# A minibinder against a bacterial TIGR00725 family protein

A methionine sits in a loop at the edge of this site on the target, a bacterial TIGR00725 family protein, beside strands rich in isoleucine. All structures and outcomes described here came from computation, and none was measured.

Target sequence: MKQFYKKQPIIGVIGSGLESAYENKAYKMGKFIAKSGCILLTGGGDGIMKAASKGAFEEGGLVIGILPSDGPDDLRYSKRYPNEYVHIPIYTGMSDARNSINIKSSSIIVAFPGGGTLSEIGLAVKNKKPIVVIGWESFGMDDYGRGSRVYHAEDVDVAKEIVERLLSELEG

Starting binder, 70 residues: SRILEAYRRQAEFLRRFDLDEPIRRAIFRIEEYVLEAHLERGVDRETYEAAARLVAPALFGRDDYEEYLR

The two are predicted to dock like this:
């Protein structure tokens, strides 16, 4: 008898910490993640991270931020980390190196365009994590290695469909 | 040290949350990745074990961090 998989999958959302044209779409994705019963995970900053966090927060979802700072008093980051929608901040003290923890902790990653997105795709492939990449069709790469799970989505609605399919696979 | 102080503050912060067990397990797994990453970056095992002793009790109980340490 299968007992209950009452786990709440963690969906990571990654993207620019700077102002982005994708913020409304990130907000919608955060809302969708919460409606799906999943925990939202981000790097805890501004831009895409804050927009997704707001969407999930307003839908009553749990928002975790994996922060670059080593504590709330770390002046290097205190202006922008955590954003106001993070329920649970995880202080790493690892600056940008914390991105691997975001990837390892997520069951599914959704990536919006941003300067760091290419490196995060590589981390997802290395860690065998499914990653849904929105708006990044100009890489020219379609061979990420055998067994890689990189999914390209033109827009947020396609990304939601892919996430739903990936979530159903976790239930199996 | 500065690493232990950061984890002490993290543990104190986590104790203020009333977390359901599935969420506690999720956060503990995240903290395990953080601690392992620090070990890989050259933090010695003694400091790593001290940090683990600060975080795990805030999430679970004393026995859980011993399981993490193997």
């Amino acid at each position: 008898m299968k007992q209950f998989y009452k786990k709440q999958p963690i969906i990571g959302v990654i993207g620019s910490g700077l102002e982005s044209a994708y913020e409304n779409k990130a907000y919608k994705m955060g809302k969708f993640i919460a409606k799906s019963g999943c925990i939202l995970l981000t790097g805890g900053g501004d831009g895409i991270m804050k927009a997704a966090s707001k969407g999930a927060f307003e839908e009553g979802g749990l928002v975790i931020g994996i922060l670059p700072s080593d504590g709330p008093d770390d002046l290097r980051y205190s202006k922008r980390y955590p954003n106001e929608y993070v329920h649970i901040p995880i202080y790493t003290g690892m600056s940008d190196a914390r991105n691997s923890i975001n990837i390892k902790s997520s069951s599914i990653i959704v990536a919006f365009p941003g300067g760091g997105t290419l490196s995060e795709i590589g981390l997802a492939v290395k860690n065998k994590k499914p990653i849904v990449v929105i708006g990044w069709e100009s890489f020219g790469m379609d061979d990420y290695g055998r067994g890689s799970r990189v999914y390209h989505a033109e827009d947020v609605d396609v990304a939601k469909e892919i996430v739903e399919r990936l979530l159903s696979e976790l239930e199996g | 040290s500065r690493i232990l102080e950061a984890y002490r503050r993290q543990a104190e912060f986590l104790r203020r949350f009333d977390l359901d067990e599935p969420i506690r397990r999720a956060i503990f797994r995240i903290e395990e990745y953080v601690l392992e990453a620090h070990l890989e970056r050259g933090v010695d095992r003694e400091t790593y074990e001290a940090a683990a002793r600060l975080v795990a009790p805030a999430l679970f109980g004393r026995d859980d961090y011993e399981e993490y340490l193997r």

In the starting model, the binder's first helix lay along target P89 and Y91, whose backbone formed hydrogen bonds with binder Q10. Its second helix ran from target L62 across I88 and I90 to M94. Each step was made on the running best and compared with it.

## Step 1: F13I, L19K

F13I with L19K was predicted to leave binding about the same, so the starting design stayed. Binder I13 kept the phenylalanine's contact with target P89 and added I88, while K19 lost the leucine's faint touch on I88. The small changes may have cancelled out.

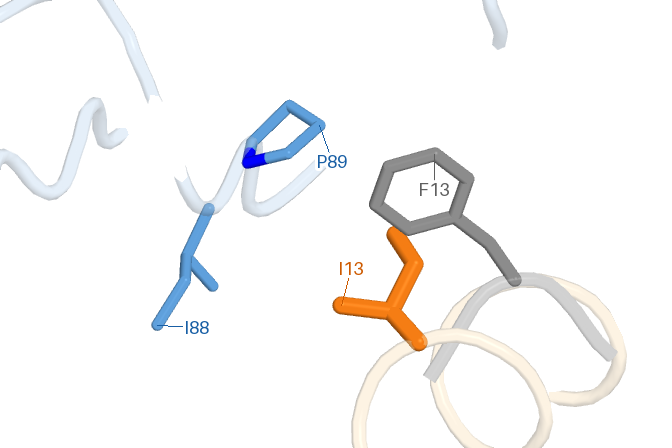
F13I near target I88 and P89, with the old side chain gray, the new one orange and target residues blue. Throughout, dashed lines are the polar contacts of just the one model drawn; some don't hold up in repeat predictions, and the text doesn't count them.

## Step 2: F13Y, I23V, I30Y, E31R

Together, F13Y, I23V, I30Y and E31R were expected to reduce affinity sharply and were dropped. No reliable pose emerged. Binder I30 had nestled among target I64, I66, I90 and S105, where a tyrosine may not fit, though any of the substitutions could have contributed.

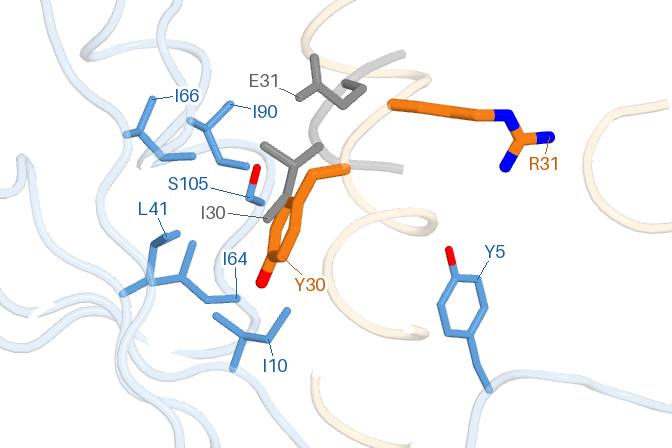
I30Y and E31R with target I64, I66, I90 and S105.

## Step 3: Y33E, A37M

The predicted effect of Y33E and A37M was neutral, and neither was kept. Binder E33 still met target K104 but lost S105. The longer M37 reached beyond target M94 to A97 and I101, yet this wider nonpolar contact brought the pair no net benefit.

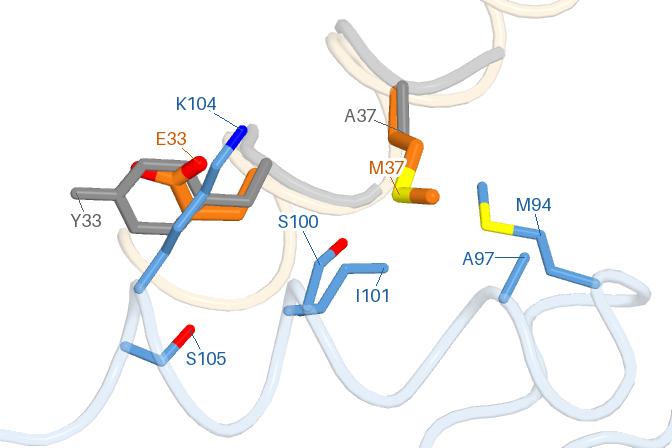
A37M and Y33E beside target M94, A97, I101 and K104.

## Step 4: P22A, E31A

P22A plus E31A was predicted to diminish binding, leaving the running best unchanged. Binder position 22 had no stable contact either way, and E31 had only grazed target I90. Binder A6 and F17 slipped off target D70 and I88, respectively, but the substituted residues' own contacts did not explain the loss.

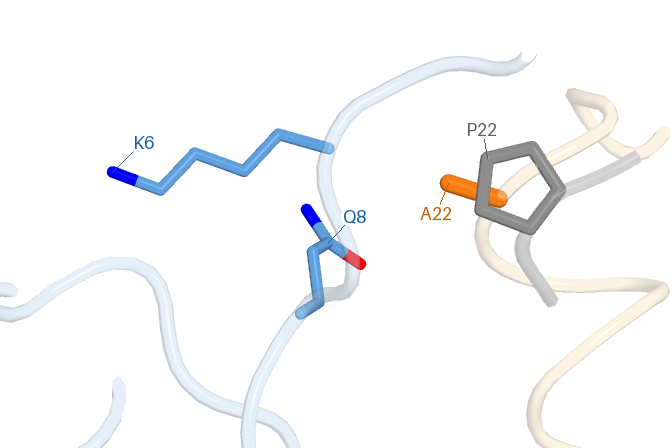
P22A near target K6 and Q8.

## Step 5: I23V, I30F, E31M, V34I

A large drop in affinity was expected from I23V, I30F, E31M and V34I, and the set was discarded. The binder could not be placed with confidence. As in step 2, an aromatic ring at binder position 30 came with a shorter side chain at 23, where isoleucine had rested on target L62. Crowding and lost packing were both plausible.

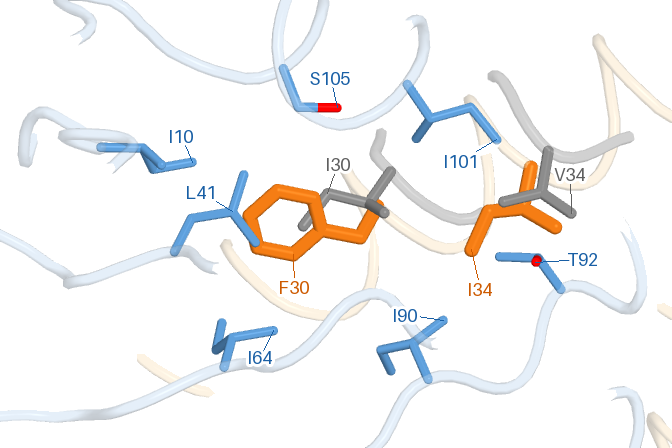
I30F and V34I among target I64, I90, T92, I101 and S105.

## Step 6: R9A, Q10R, F13R, E31D

For R9A, Q10R, F13R and E31D, the predicted effect was negative, and none was retained. Binder A9 lost the salt bridge to target D73. Binder R10 leaned on target I88 in place of the glutamine's backbone hydrogen bonds, R13 stayed on P89, and D31 left I90. Trading polar bonds for charges against a nonpolar strand probably hurt.

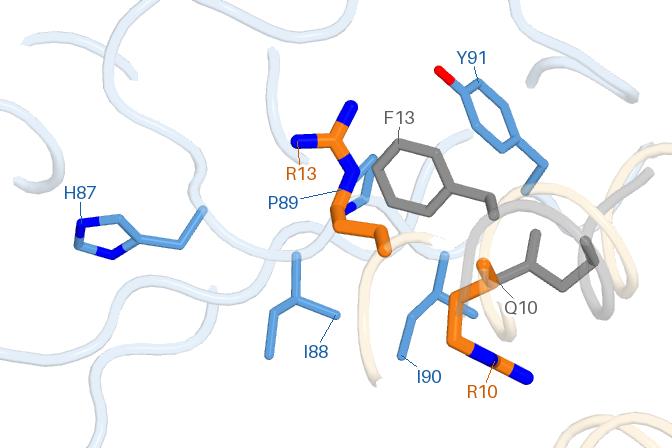
Q10R and F13R along target I88, P89, I90 and Y91.

## Step 7: L14Y, Y33L

L14Y and Y33L were predicted to boost binding greatly, giving a new running best. Binder Y14 brushed target I90 as well as I88, while L33 met K104 and S105 just as the tyrosine had. Leucine favors helices and may suit the nonpolar stem of a lysine, but such similar contacts did not account for so large a gain.

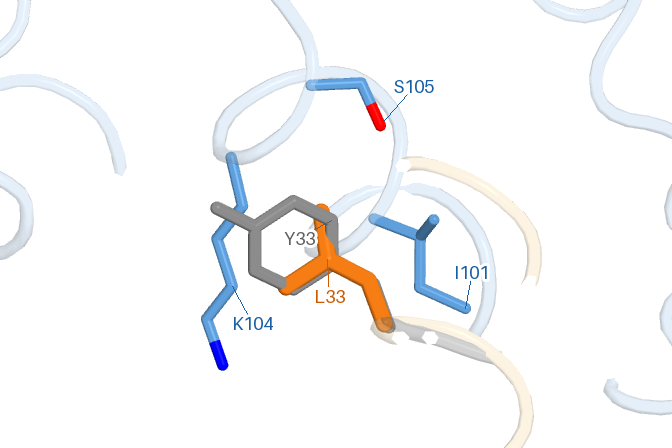
Y33L facing target I101, K104 and S105.

## Step 8: A6I, A26I

Affinity was expected to rise with A6I and A26I, and both were carried forward. Where alanine had grazed target D70, binder I6 lay against D70 and Y91. Binder I26 added I64 to its light contacts with target I10 and I39, and binder R2 gained a hydrogen bond to the target's G93 backbone. The larger side chains may have filled gaps.

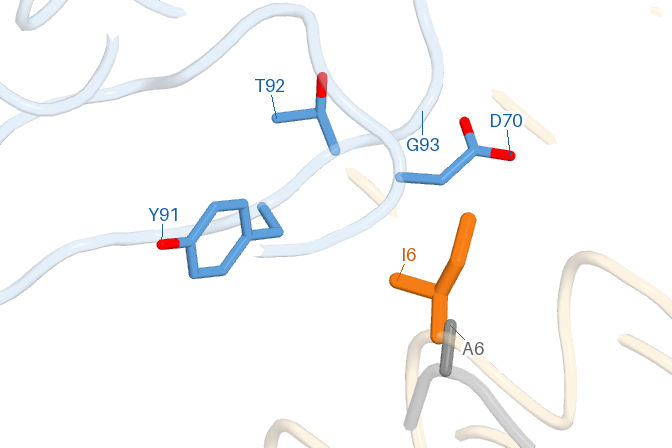
A6I beside target D70, Y91, T92 and G93.

## Step 9: I6A, R41K

I6A with R41K was predicted to diminish binding, so the step 8 design stood. Binder A6 lost target Y91, and R2 lost its hold on D70 and G93. Binder K41 skimmed target M94 and A97 much as arginine had. This partial reversal of step 8 pointed to the value of I6, though R41K was not tested separately.

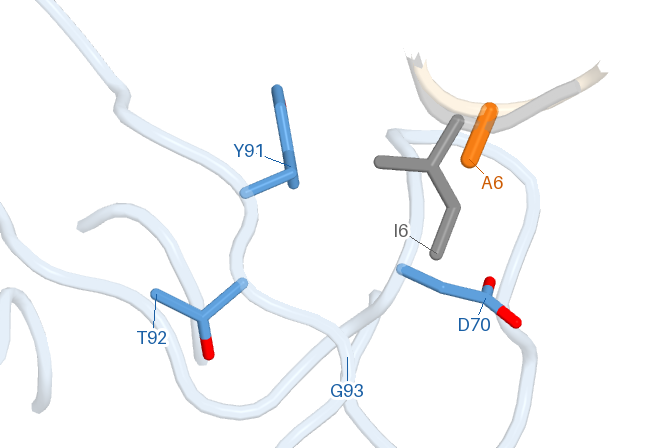
I6A beside target D70, Y91, T92 and G93.

## Step 10: F13K, I30Y

The predicted effect of F13K and I30Y was strongly negative, and both were set aside. No dependable pose was found. Binder I23 was intact this time, which strengthened the suspicion that a ring at position 30 crowds target I64, I66 and I90. Replacing the phenylalanine on target P89 with a charged lysine may also have mattered.

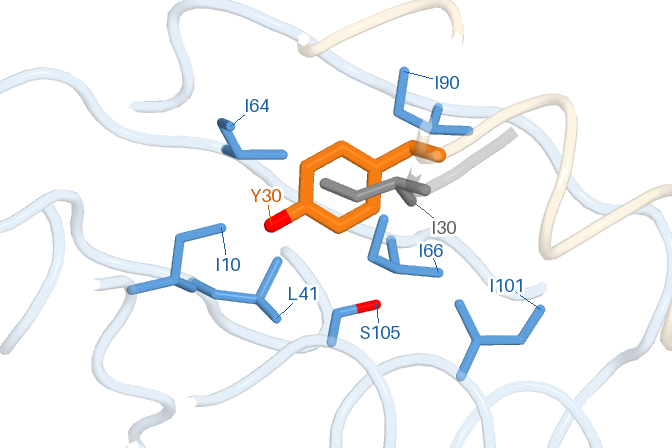
I30Y among target I64, I66, I90 and S105.

## Step 11: F13I, F17M, I27V, E32M

F13I, F17M, I27V and E32M were expected to enhance affinity, and the variant became the running best. Binder position 13 shifted from target P89 to Y91. Flexible M17 settled on target I88 and P89, where the phenylalanine had by then lost steady contact. Binder V27 stayed on I88, and M32 made no lasting contact. Better coverage of this nonpolar strand was a plausible cause.

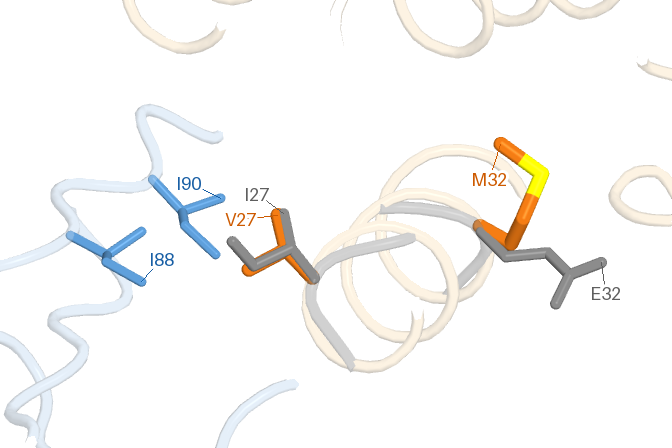
I27V and E32M near target I88 and I90.

## Step 12: D20L, P22Y, I23A, V27N

The combination of D20L, P22Y, I23A and V27N was predicted to diminish binding severely and was not kept. Its pose was uncertain. Binder P22, I23 and V27 had rested on target F4, L62 and I88, respectively. Shrinking I23 and making V27 polar probably stripped away hydrophobic packing.

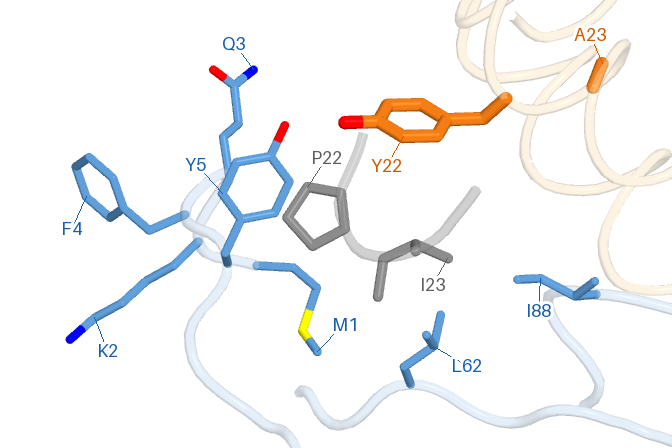
I23A and P22Y, laid onto the earlier design's pose, near target F4, L62 and I88.

## Step 13: Q10M, P22H, E31D, L33K

Little change in affinity was expected from Q10M, P22H, E31D and L33K, so the running best held. Binder M10 exchanged the backbone hydrogen bonds for packing on target I90 and Y91, and H22 left target F4 to hydrogen-bond with Q8. Binder D31 and K33 kept their predecessors' contacts. Nonpolar packing may have made up for the lost bonds.

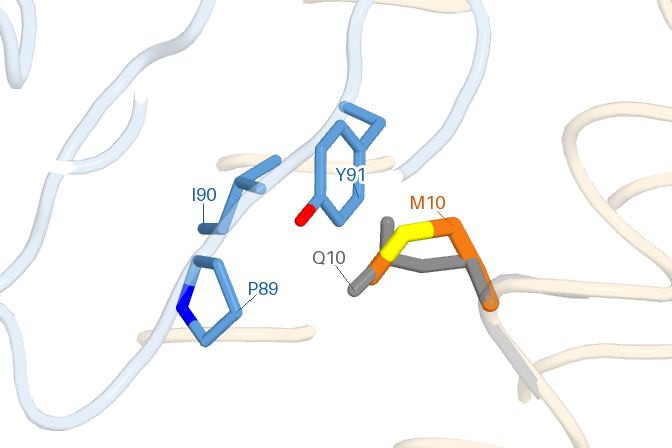
Q10M against target P89, I90 and Y91.

## Step 14: R2V, I23L, I30E, R41W

R2V, I23L, I30E and R41W had a large negative predicted effect and were rejected. The model gave no trustworthy pose. Valine could not reproduce binder R2's salt bridge to target D70 or its side-chain hydrogen bonding. Glutamate at binder position 30 would put a charge against target I90, which is likely costly, though the causes could not be separated.

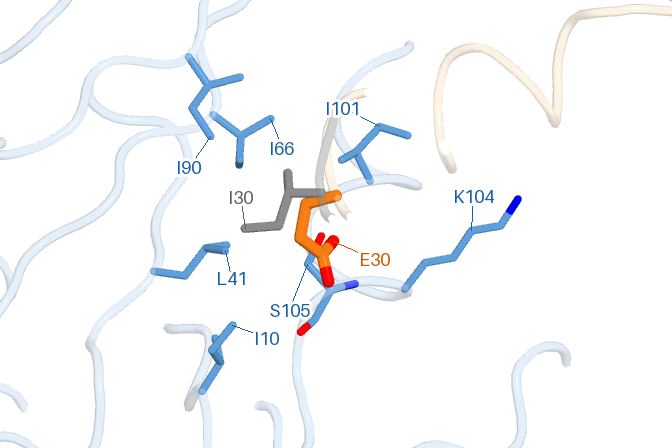
I30E, laid onto the earlier design's pose, among target L41, I66, I90 and S105.

## Step 15: D20N, E21Q

With D20N and E21Q, predicted binding stayed about level, and neither was adopted. Binder N20 just reached target Y5, while position 21 remained out of steady contact. Removing these negative charges at the rim seemed to matter little.

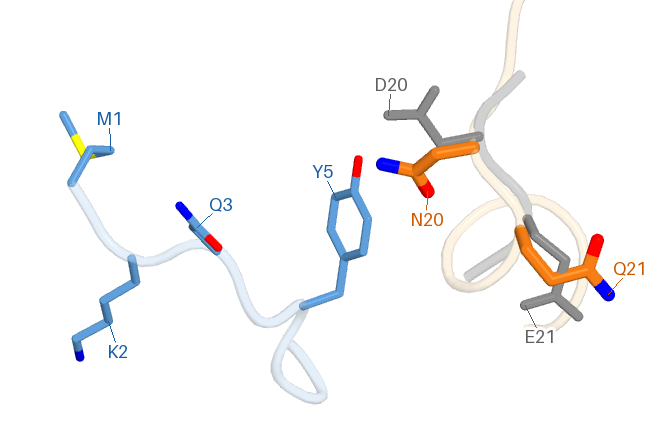
D20N and E21Q near target K2, Q3 and Y5.

## Step 16: R9Q, E31S, V34I, E49R

R9Q, E31S, V34I and E49R were predicted to boost binding, and all were kept. Binder Q9 gave up the salt bridge to target D73 and brushed D70, G71 and P72. Binder I34 kept valine's partners, target T92 and I101, while S31 still grazed I90 and R49 made no stable contact. Binder Q10 and V27 newly packed on target I90, suggesting a snugger fit that no single substitution could claim.

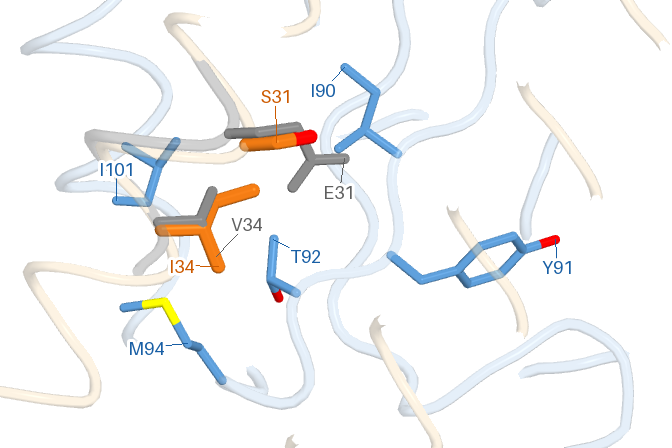
V34I and E31S near target I90, T92, M94 and I101.

## The final design

The step 16 design was the best overall, with a confidently modelled interface and much stronger predicted binding than the start. It combined the substitutions from steps 7, 8, 11 and 16.

Final binder: SRILEIYRQQAEIYRRMDLDEPIRRIVFRISMLILEAHLERGVDRETYRAAARLVAPALFGRDDYEEYLR

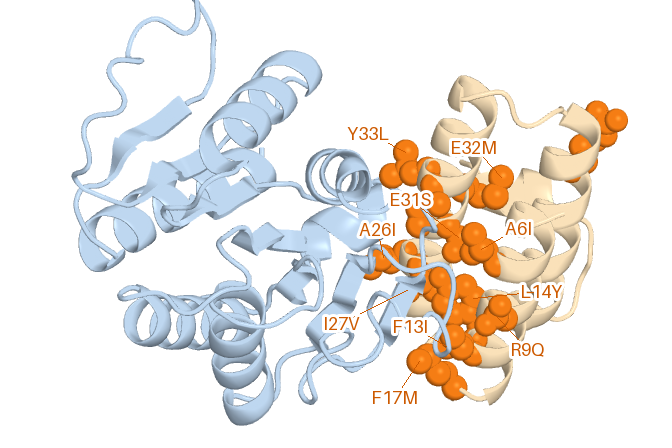
The whole final complex, with the target pale blue, the binder pale orange and side chains that differ from the start as orange spheres.

## What the target wants from a binder

The predictions favored nonpolar side chains along target I88 to Y91, supplied by binder I13, M17 and V27. They also favored binder I23 on target L62 and I30 against I90 and S105. Every variant that changed either isoleucine lost its pose, although always alongside other substitutions. Further along, binder L33 lay on target K104, I34 on T92 and I101, and a small A37 sufficed for M94.

Polar contacts framed this core. Binder R2 paired with target D70 and the G93 backbone, next to a well-packed I6. Binder Q10 bonded to the backbone of target P89 and Y91, and H38 to that of T92. A variant with methionine at binder position 10 was tolerated, and the salt bridge to target D73 appeared dispensable.

The predictions argued against aromatic or charged residues at binder position 30, shrinking positions 6 or 23, a polar residue at 27, and positive charges at 10 or 13. Because the substitutions came in groups, each of these warnings remained an inference.